Q: What chemical problem does this site on the BON domain-containing protein from Rhodocyclales pose for an antibody Fv?

A: It mixes lysines and acidic residues with small nonpolar patches and exposed backbone, so a binder must cover greasy surface without stranding charges. All structures and binding outcomes here are computed, not measured.

Q: These are the sequences, each chain numbered sequentially.

Target: MEQVSQNPMDLPAAEAAKLVKRLVPAVDKDGKPTGKDEEVAVKAAEVFANRVRGDVLTVVTIDGQKLTGRVPPAKAEK

Starting Fv: VH: EVQLVESGGGLVQPGGSLRLSCAASGFSIINYLMHWVRQAPGKGLEWVGLIILIKGLKIYDPKFQDRATISADNSKNTAYLQMNSLRAEDTAVYYCARFSFSEPDYWGQGTLVTVSS VL: DIQMTQSPSSLSASVGDRVTITCRASRDIDGNLNWYQQKPGKAPKVLIYYAKRLHEGVPSRFSGSGSGTDYTLTISSLQPEDFATYYCLQDDDERATFGQGTKVEIK

Computed backbone of the complex, before any changes:
Amino acid sequence: MEQVSQNPMDLPAAEAAKLVKRLVPAVDKDGKPTGKDEEVAVKAAEVFANRVRGDVLTVVTIDGQKLTGRVPPAKAEK
Amino acid sequence: EVQLVESGGGLVQPGGSLRLSCAASGFSIINYLMHWVRQAPGKGLEWVGLIILIKGLKIYDPKFQDRATISADNSKNTAYLQMNSLRAEDTAVYYCARFSFSEPDYWGQGTLVTVSS
Amino acid sequence: DIQMTQSPSSLSASVGDRVTITCRASRDIDGNLNWYQQKPGKAPKVLIYYAKRLHEGVPSRFSGSGSGTDYTLTISSLQPEDFATYYCLQDDDERATFGQGTKVEIK
């Protein structure tokens, strides 16, 4: 299988990846959890699928996580 | 436990081909990025390319684009690297690696390919 | 194409020294930077992923920092087993690009 057809309501993987973040436990300088979360980048390679509905982007990663973000209102310009 | 075992190395004549295997265990390769990396004796690490099996996507460093093919067989949980038109500078240890997203990578032990007349 | 410039290419240090190694990306890689240690005859071993997150079992004397284009690996107190070659790797753009490596040698 060479490529999956893109849904016309989806973004390129690299663009979608920049619009979402994954939360992971924050760690101190010794590698121990602090009890807080921090955001980490989502890699283009891990985006399995994405869909835009209105200004909300939903991303599914290849390991099965579902992440959400916001799409800038490009069509709002005049 | 995660393991990657490369095989298929050995002595090859210039102009010949290599076909390397990366047998994976402890995880399913369909859900991960499977990379090929090489290292010539005394030199640094050089990325060759990857396959993302669930996406049907293969990406290569432009240096190898026209003579390398990466593939995988999900039923054998094995990734492959084929390279043609080998030259002396292709002599290297070839590694496969499972690169994970926000998680640690795993590497195989490597397999040596020597291109010599 | 993202280029990675790793510096220095080699350094000499004594046990107990603080060692820093830097990598600079040709563009913002959003923290998608890993650090690897490699000893002669062995496969590379991941130390740090996502720029600053220690891999399981890696001693806490190793730390990573940085953002955007500039990243640093620090060894706070060099130990005999830390004499090795270190590489950074970016994987932001579906490709991976290694730095050229830094050989840490005993003084």

In the first mutant, VH L33->F and VH I54->V replace a leucine against target A45 and an isoleucine against target F48 and I62. Is that a predicted gain, loss or neutral change?

A: A loss. No reliable pose emerges. The ring may crowd the alanine, or valine may fall short of its partners; the pair doesn't separate these possibilities.

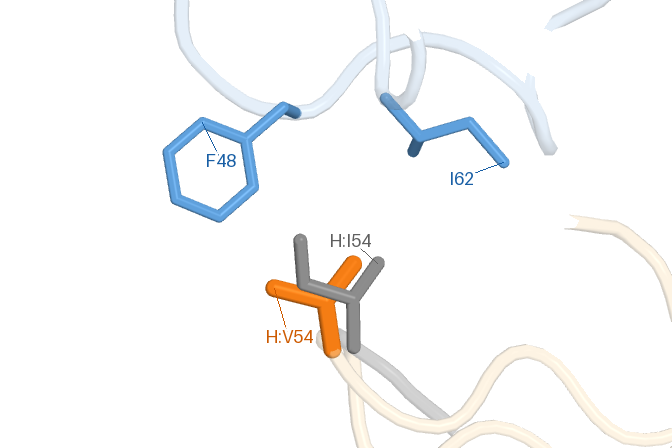
VH I54->V beside target F48 and I62, with the old side chain gray, the new one orange and the target's residues blue. Each close-up shows one of several predicted models, with close polar atoms joined by dashes; the discussion ignores those that don't recur across predictions.

Q: Back on the starting design, take VH L57->H, VH S100->D and VL D92->Q. The leucine has no steady contact, the serine grazes target K43, and the aspartate forms a salt bridge with target K18. Is the target predicted to be bound less tightly?

A: Yes, less tightly, and the pose is uncertain. Neutral glutamine cannot keep the salt bridge, a plausible cost, though either other swap could contribute.

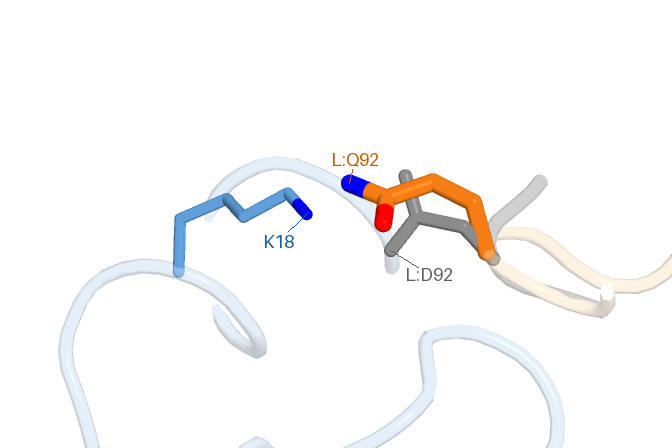
VL D92->Q with target K18, the mutant laid onto the earlier design's pose.

Q: Tell me whether VH S100->T, at that serine skimming target K43, affects predicted binding.

A: It doesn't appear to. Threonine makes no lasting contact, so the extra methyl probably has little to work with. Serine stays.

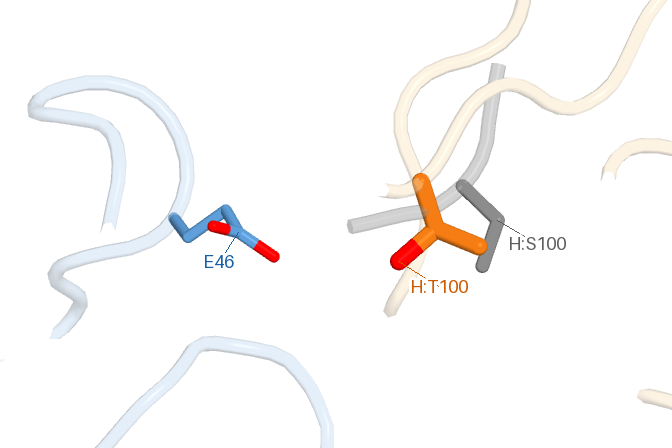
VH S100->T near target E46.

Q: VH L33->V shortens the leucine resting on target A45. Gain, loss or neutral in the model?

A: Neutral. Valine still reaches target A45, although VH F101 loses target I62 and VL S60 loses target D30. A smaller aliphatic group seems sufficient, but without an advantage it isn't kept.

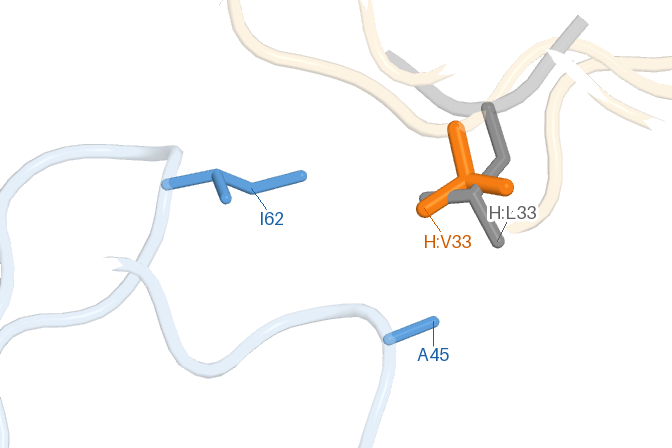
VH L33->V with target A45 and I62.

Q: VL D91 lies against target K43 and forms a salt bridge with it. Is a looser hold expected after VL D91->F?

A: Yes, and the complex cannot be placed with confidence. A bulky, uncharged ring likely deprives the lysine of its partner and may crowd it too.

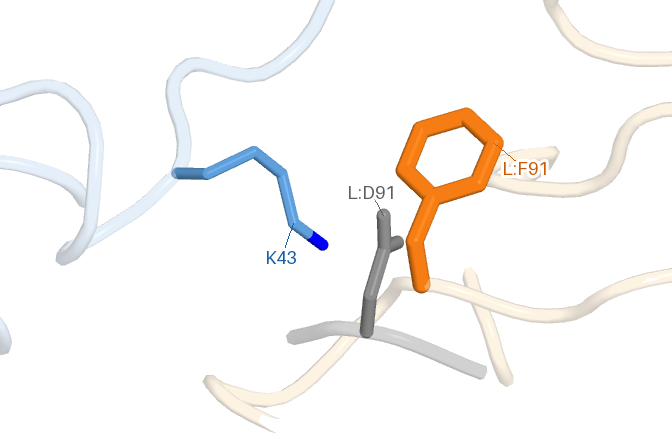
VL D91->F with target K43.

Q: VH I52 touches target A45 and I62, while VH I54 touches target F48 and I62. Do VH I52->Q and VH I54->Y together affect predicted binding?

A: They seem to: binding weakens, with no dependable pose. This nonpolar patch may suit compact aliphatic groups better than a polar amide or a large ring, but neither swap is isolated.

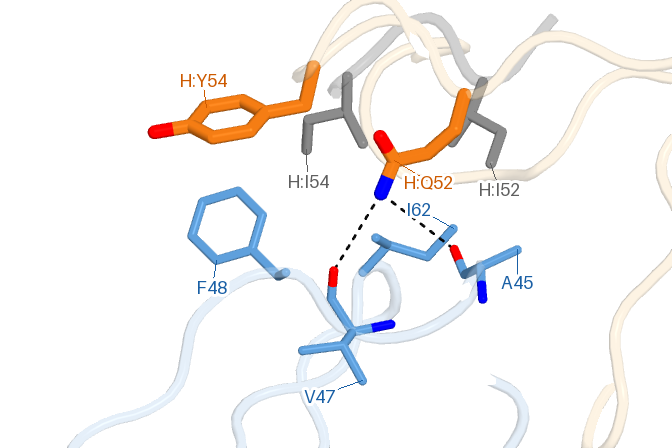
VH I54->Y and VH I52->Q with target A45, V47, F48 and I62.

Q: Consider VL N32->D with VL R53->T. The asparagine brushes target A41 and K43. The arginine lies on target V24, hydrogen-bonds to the backbone of target P25 and pairs with target E38. How would you label the prediction?

A: A loss, with the pose unresolved. Threonine lacks arginine's reach and charge, which could explain it, though the new aspartate may share responsibility.

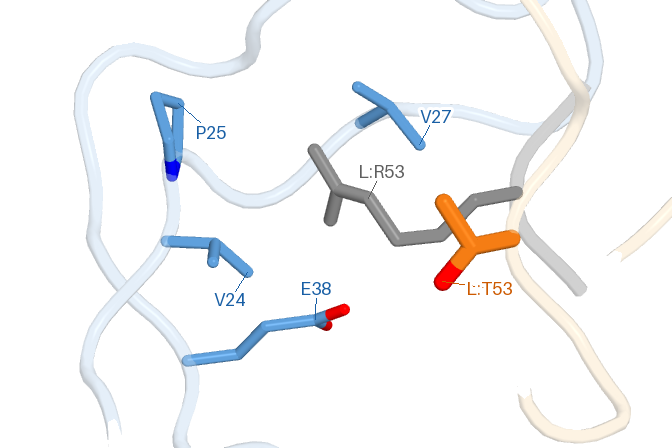
VL R53->T with target V24, P25, V27 and E38, the mutant superimposed on the earlier design's pose.

Q: VL L54 has no consistent target contact. Will modelled binding be less tight after VL L54->K?

A: No, tighter. Lysine hydrogen-bonds to the backbone of target K29 and lies against target D30. VL R53 gains contact with target V27, while VL S60 leaves target D30. A long, positive hydrogen-bond donor probably suits this polar loop better than leucine. This becomes the best design so far.

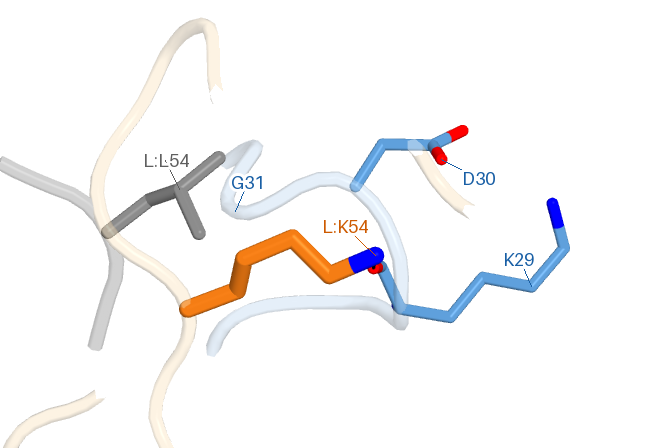
VL L54->K with target K29, D30 and G31.

Q: Building on that, tell me whether VL K52->H plus VL H55->V affects predicted binding. The lysine holds no steady contact, and the histidine only grazes target D30.

A: It seems to: binding improves. VL H52 hydrogen-bonds to target E38, VL V55 still just skims target D30, and VL E56 now meets target K32. Histidine may present a donor more firmly than flexible lysine, but the credit belongs to the pair. Both swaps carry forward.

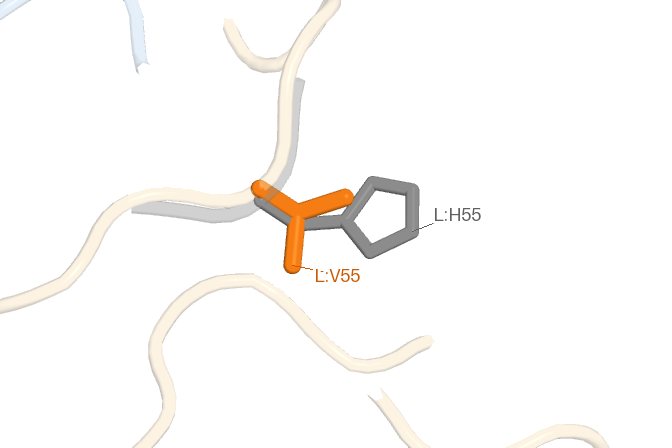
VL H55->V, with no target residue close enough to be drawn.

Q: Now add VH I52->V, VH F101->N and VL E94->Y. The isoleucine contacts target A45 and I62, the phenylalanine target E46 and I62, and the glutamate target A44 and A45. Predicted gain, loss or neutral?

A: Gain, and all three join the best design so far. VH V52 keeps only target I62, while VL Y94 covers both alanines. VH N101 sits against target V40 and hydrogen-bonds to target K43 and the backbone of target A41.

Elsewhere, VH N31 gains a hydrogen bond to the backbone of target I62 and touches target D63, and VH L33 reaches target E46. VL D30 loses its touch on target A41, as does VL K54 on the body of target K29. An amide among polar groups and a ring over alanines both make chemical sense, but their shares cannot be separated.

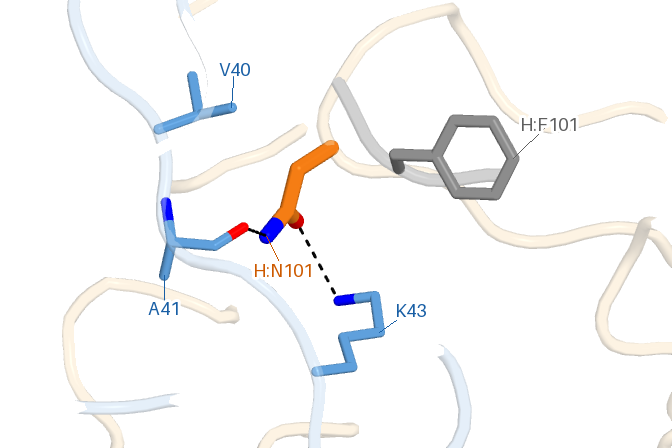
VH F101->N with target V40, A41 and K43, the old binder laid onto the new pose.

Q: In that design, VH S102 lightly touches target R22, V24 and V40. Is binding expected to loosen with VH S102->A?

A: No, it stays about as tight. Alanine still brushes target R22 and V24, suggesting the hydroxyl contributes little. The swap isn't adopted.

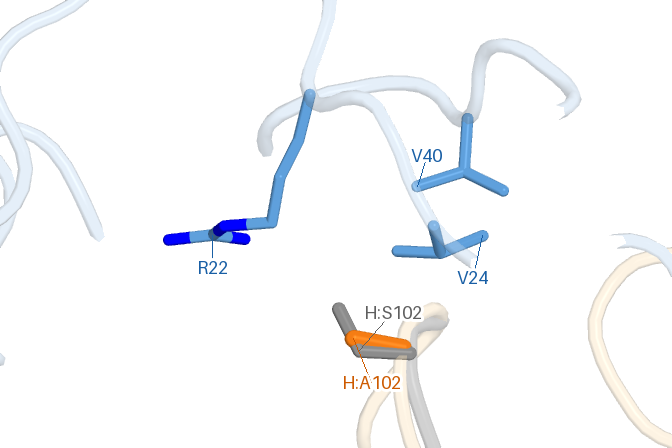
VH S102->A with target R22, V24 and V40.

Q: Do VH N31->S and VH S100->T together alter predicted binding? The asparagine bonds to the backbone of target I62 and touches target D63; the serine now has no regular contact.

A: They seem to: binding weakens greatly, and no trustworthy pose remains. The threonine swap was neutral in an earlier design, so suspicion falls on losing the asparagine, though this pair can't prove it.

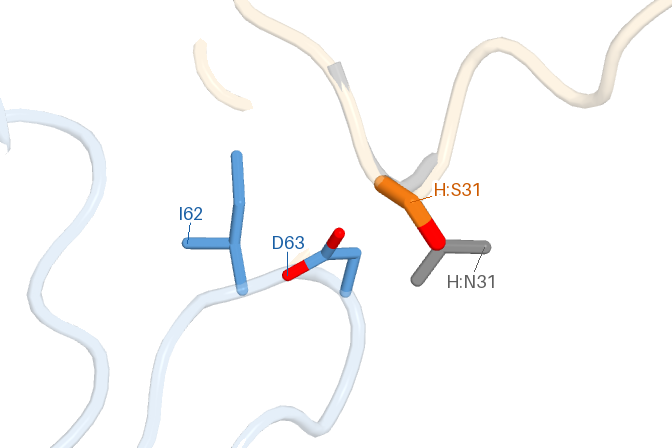
VH N31->S with target I62 and D63, the mutant overlaid on the earlier design's pose.

Q: How is VH N31->S alone labelled in the model, replacing that same partner of target I62 and D63?

A: A large loss, again without a settled pose, so this swap suffices to do the damage. Serine can hydrogen-bond, but is probably too short to reach the backbone as the amide does.

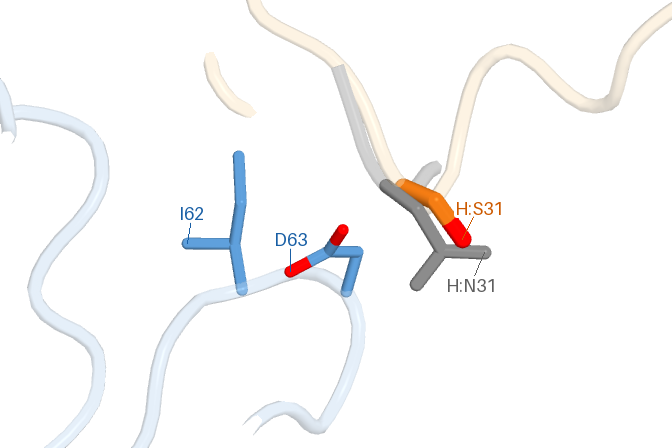
VH N31->S alone with target I62 and D63, shown on the earlier design's pose.

Q: In the best design so far, VL R53 lies along target V24, V27 and E38, bonds to the backbone of target P25, and forms a salt bridge with that glutamate. Will predicted binding be less tight after VL R53->D?

A: Yes, far less, and the model cannot settle on a placement. Aspartate is short and would bring negative charge toward target E38, probably replacing attraction with repulsion.

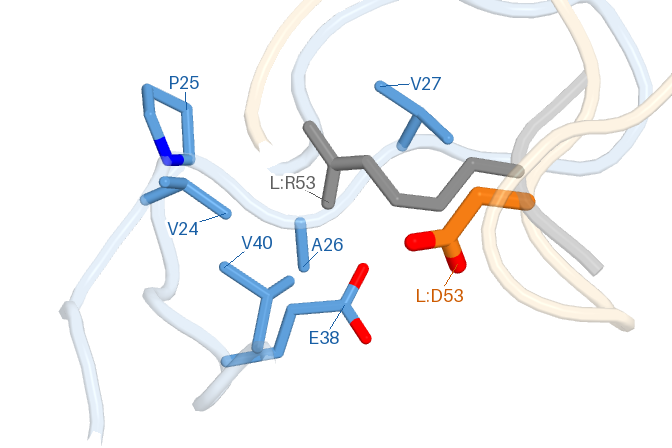
VL R53->D with target V24, P25, A26, V27, E38 and V40, the mutant laid onto the earlier design's pose.

Q: Tell me whether VL R53->M, replacing the same arginine and its contacts with a long nonpolar chain, affects modelled binding.

A: It seems to: binding weakens sharply, with no convincing pose. Methionine could cover the valines, but offers neither the salt bridge nor the backbone hydrogen bond. Aspartate and threonine also lack the charged guanidinium tip, so that is likely what matters.

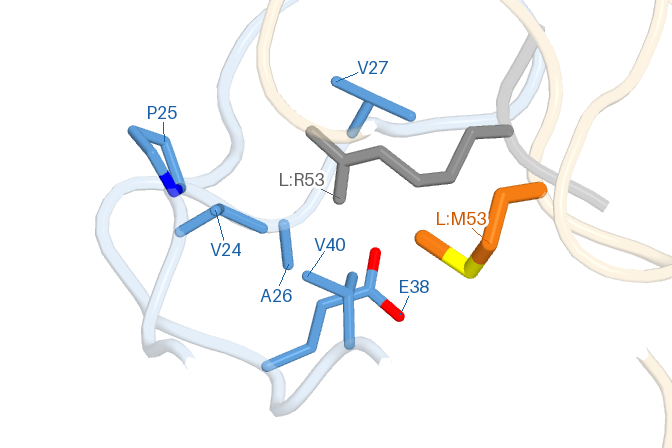
VL R53->M with target V24, P25, A26, V27, E38 and V40, superimposed on the earlier design's pose.

Q: VL E56 rests against target K32. Is VL E56->V a predicted gain, loss or neutral change?

A: Neutral. Valine touches target G31 instead. The glutamate had no salt bridge to lose, which may explain the tolerance. It stays in place.

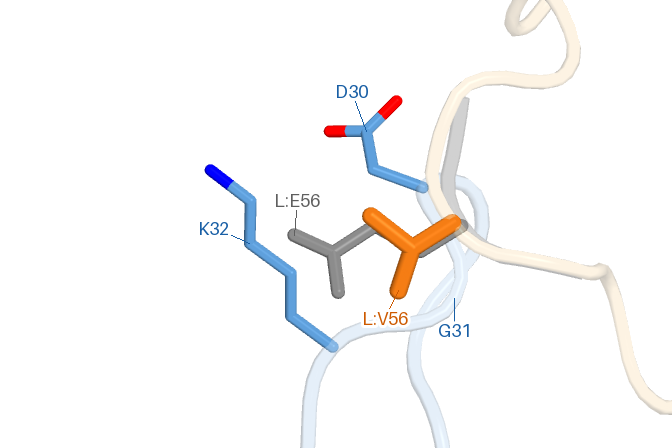
VL E56->V with target D30, G31 and K32.

Q: Which design comes out best overall?

A: The one carrying VH I52->V, VH F101->N, VL K52->H, VL L54->K, VL H55->V and VL E94->Y. It is predicted to bind far better than the start, with moderate confidence in the interface.

Its sequence: VH: EVQLVESGGGLVQPGGSLRLSCAASGFSIINYLMHWVRQAPGKGLEWVGLIVLIKGLKIYDPKFQDRATISADNSKNTAYLQMNSLRAEDTAVYYCARFSNSEPDYWGQGTLVTVSS VL: DIQMTQSPSSLSASVGDRVTITCRASRDIDGNLNWYQQKPGKAPKVLIYYAHRKVEGVPSRFSGSGSGTDYTLTISSLQPEDFATYYCLQDDDYRATFGQGTKVEIK

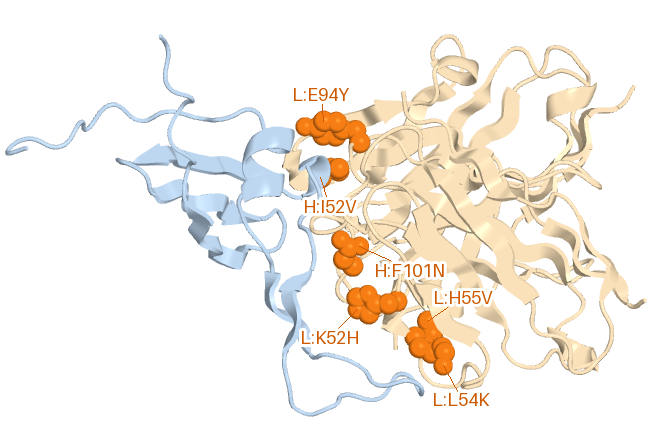
The whole final complex, with the target pale blue, the binder pale orange and side chains that differ from the start as orange spheres.

Q: What does this target want from a binder?

A: The predictions favor polar side chains with the right reach and charge. Single swaps support arginine at VL 53 for target E38 and the P25 backbone, asparagine at VH 31 for the target I62 backbone, aspartate at VL 91 for target K43, and lysine at VL 54 for the target K29 backbone.

Grouped swaps suggest asparagine at VH 101, histidine at VL 52, tyrosine at VL 94 and aspartate at VL 92, along with compact aliphatic residues at VH 33, 52 and 54 over target A45, F48 and I62. VH 100, VH 102 and VL 56 tolerate the small substitutions tried there on their own.

The predictions argue against removing the charge at VL 53 or VL 91, shortening VH 31 and, less certainly, putting large rings or polar groups into that aliphatic cluster.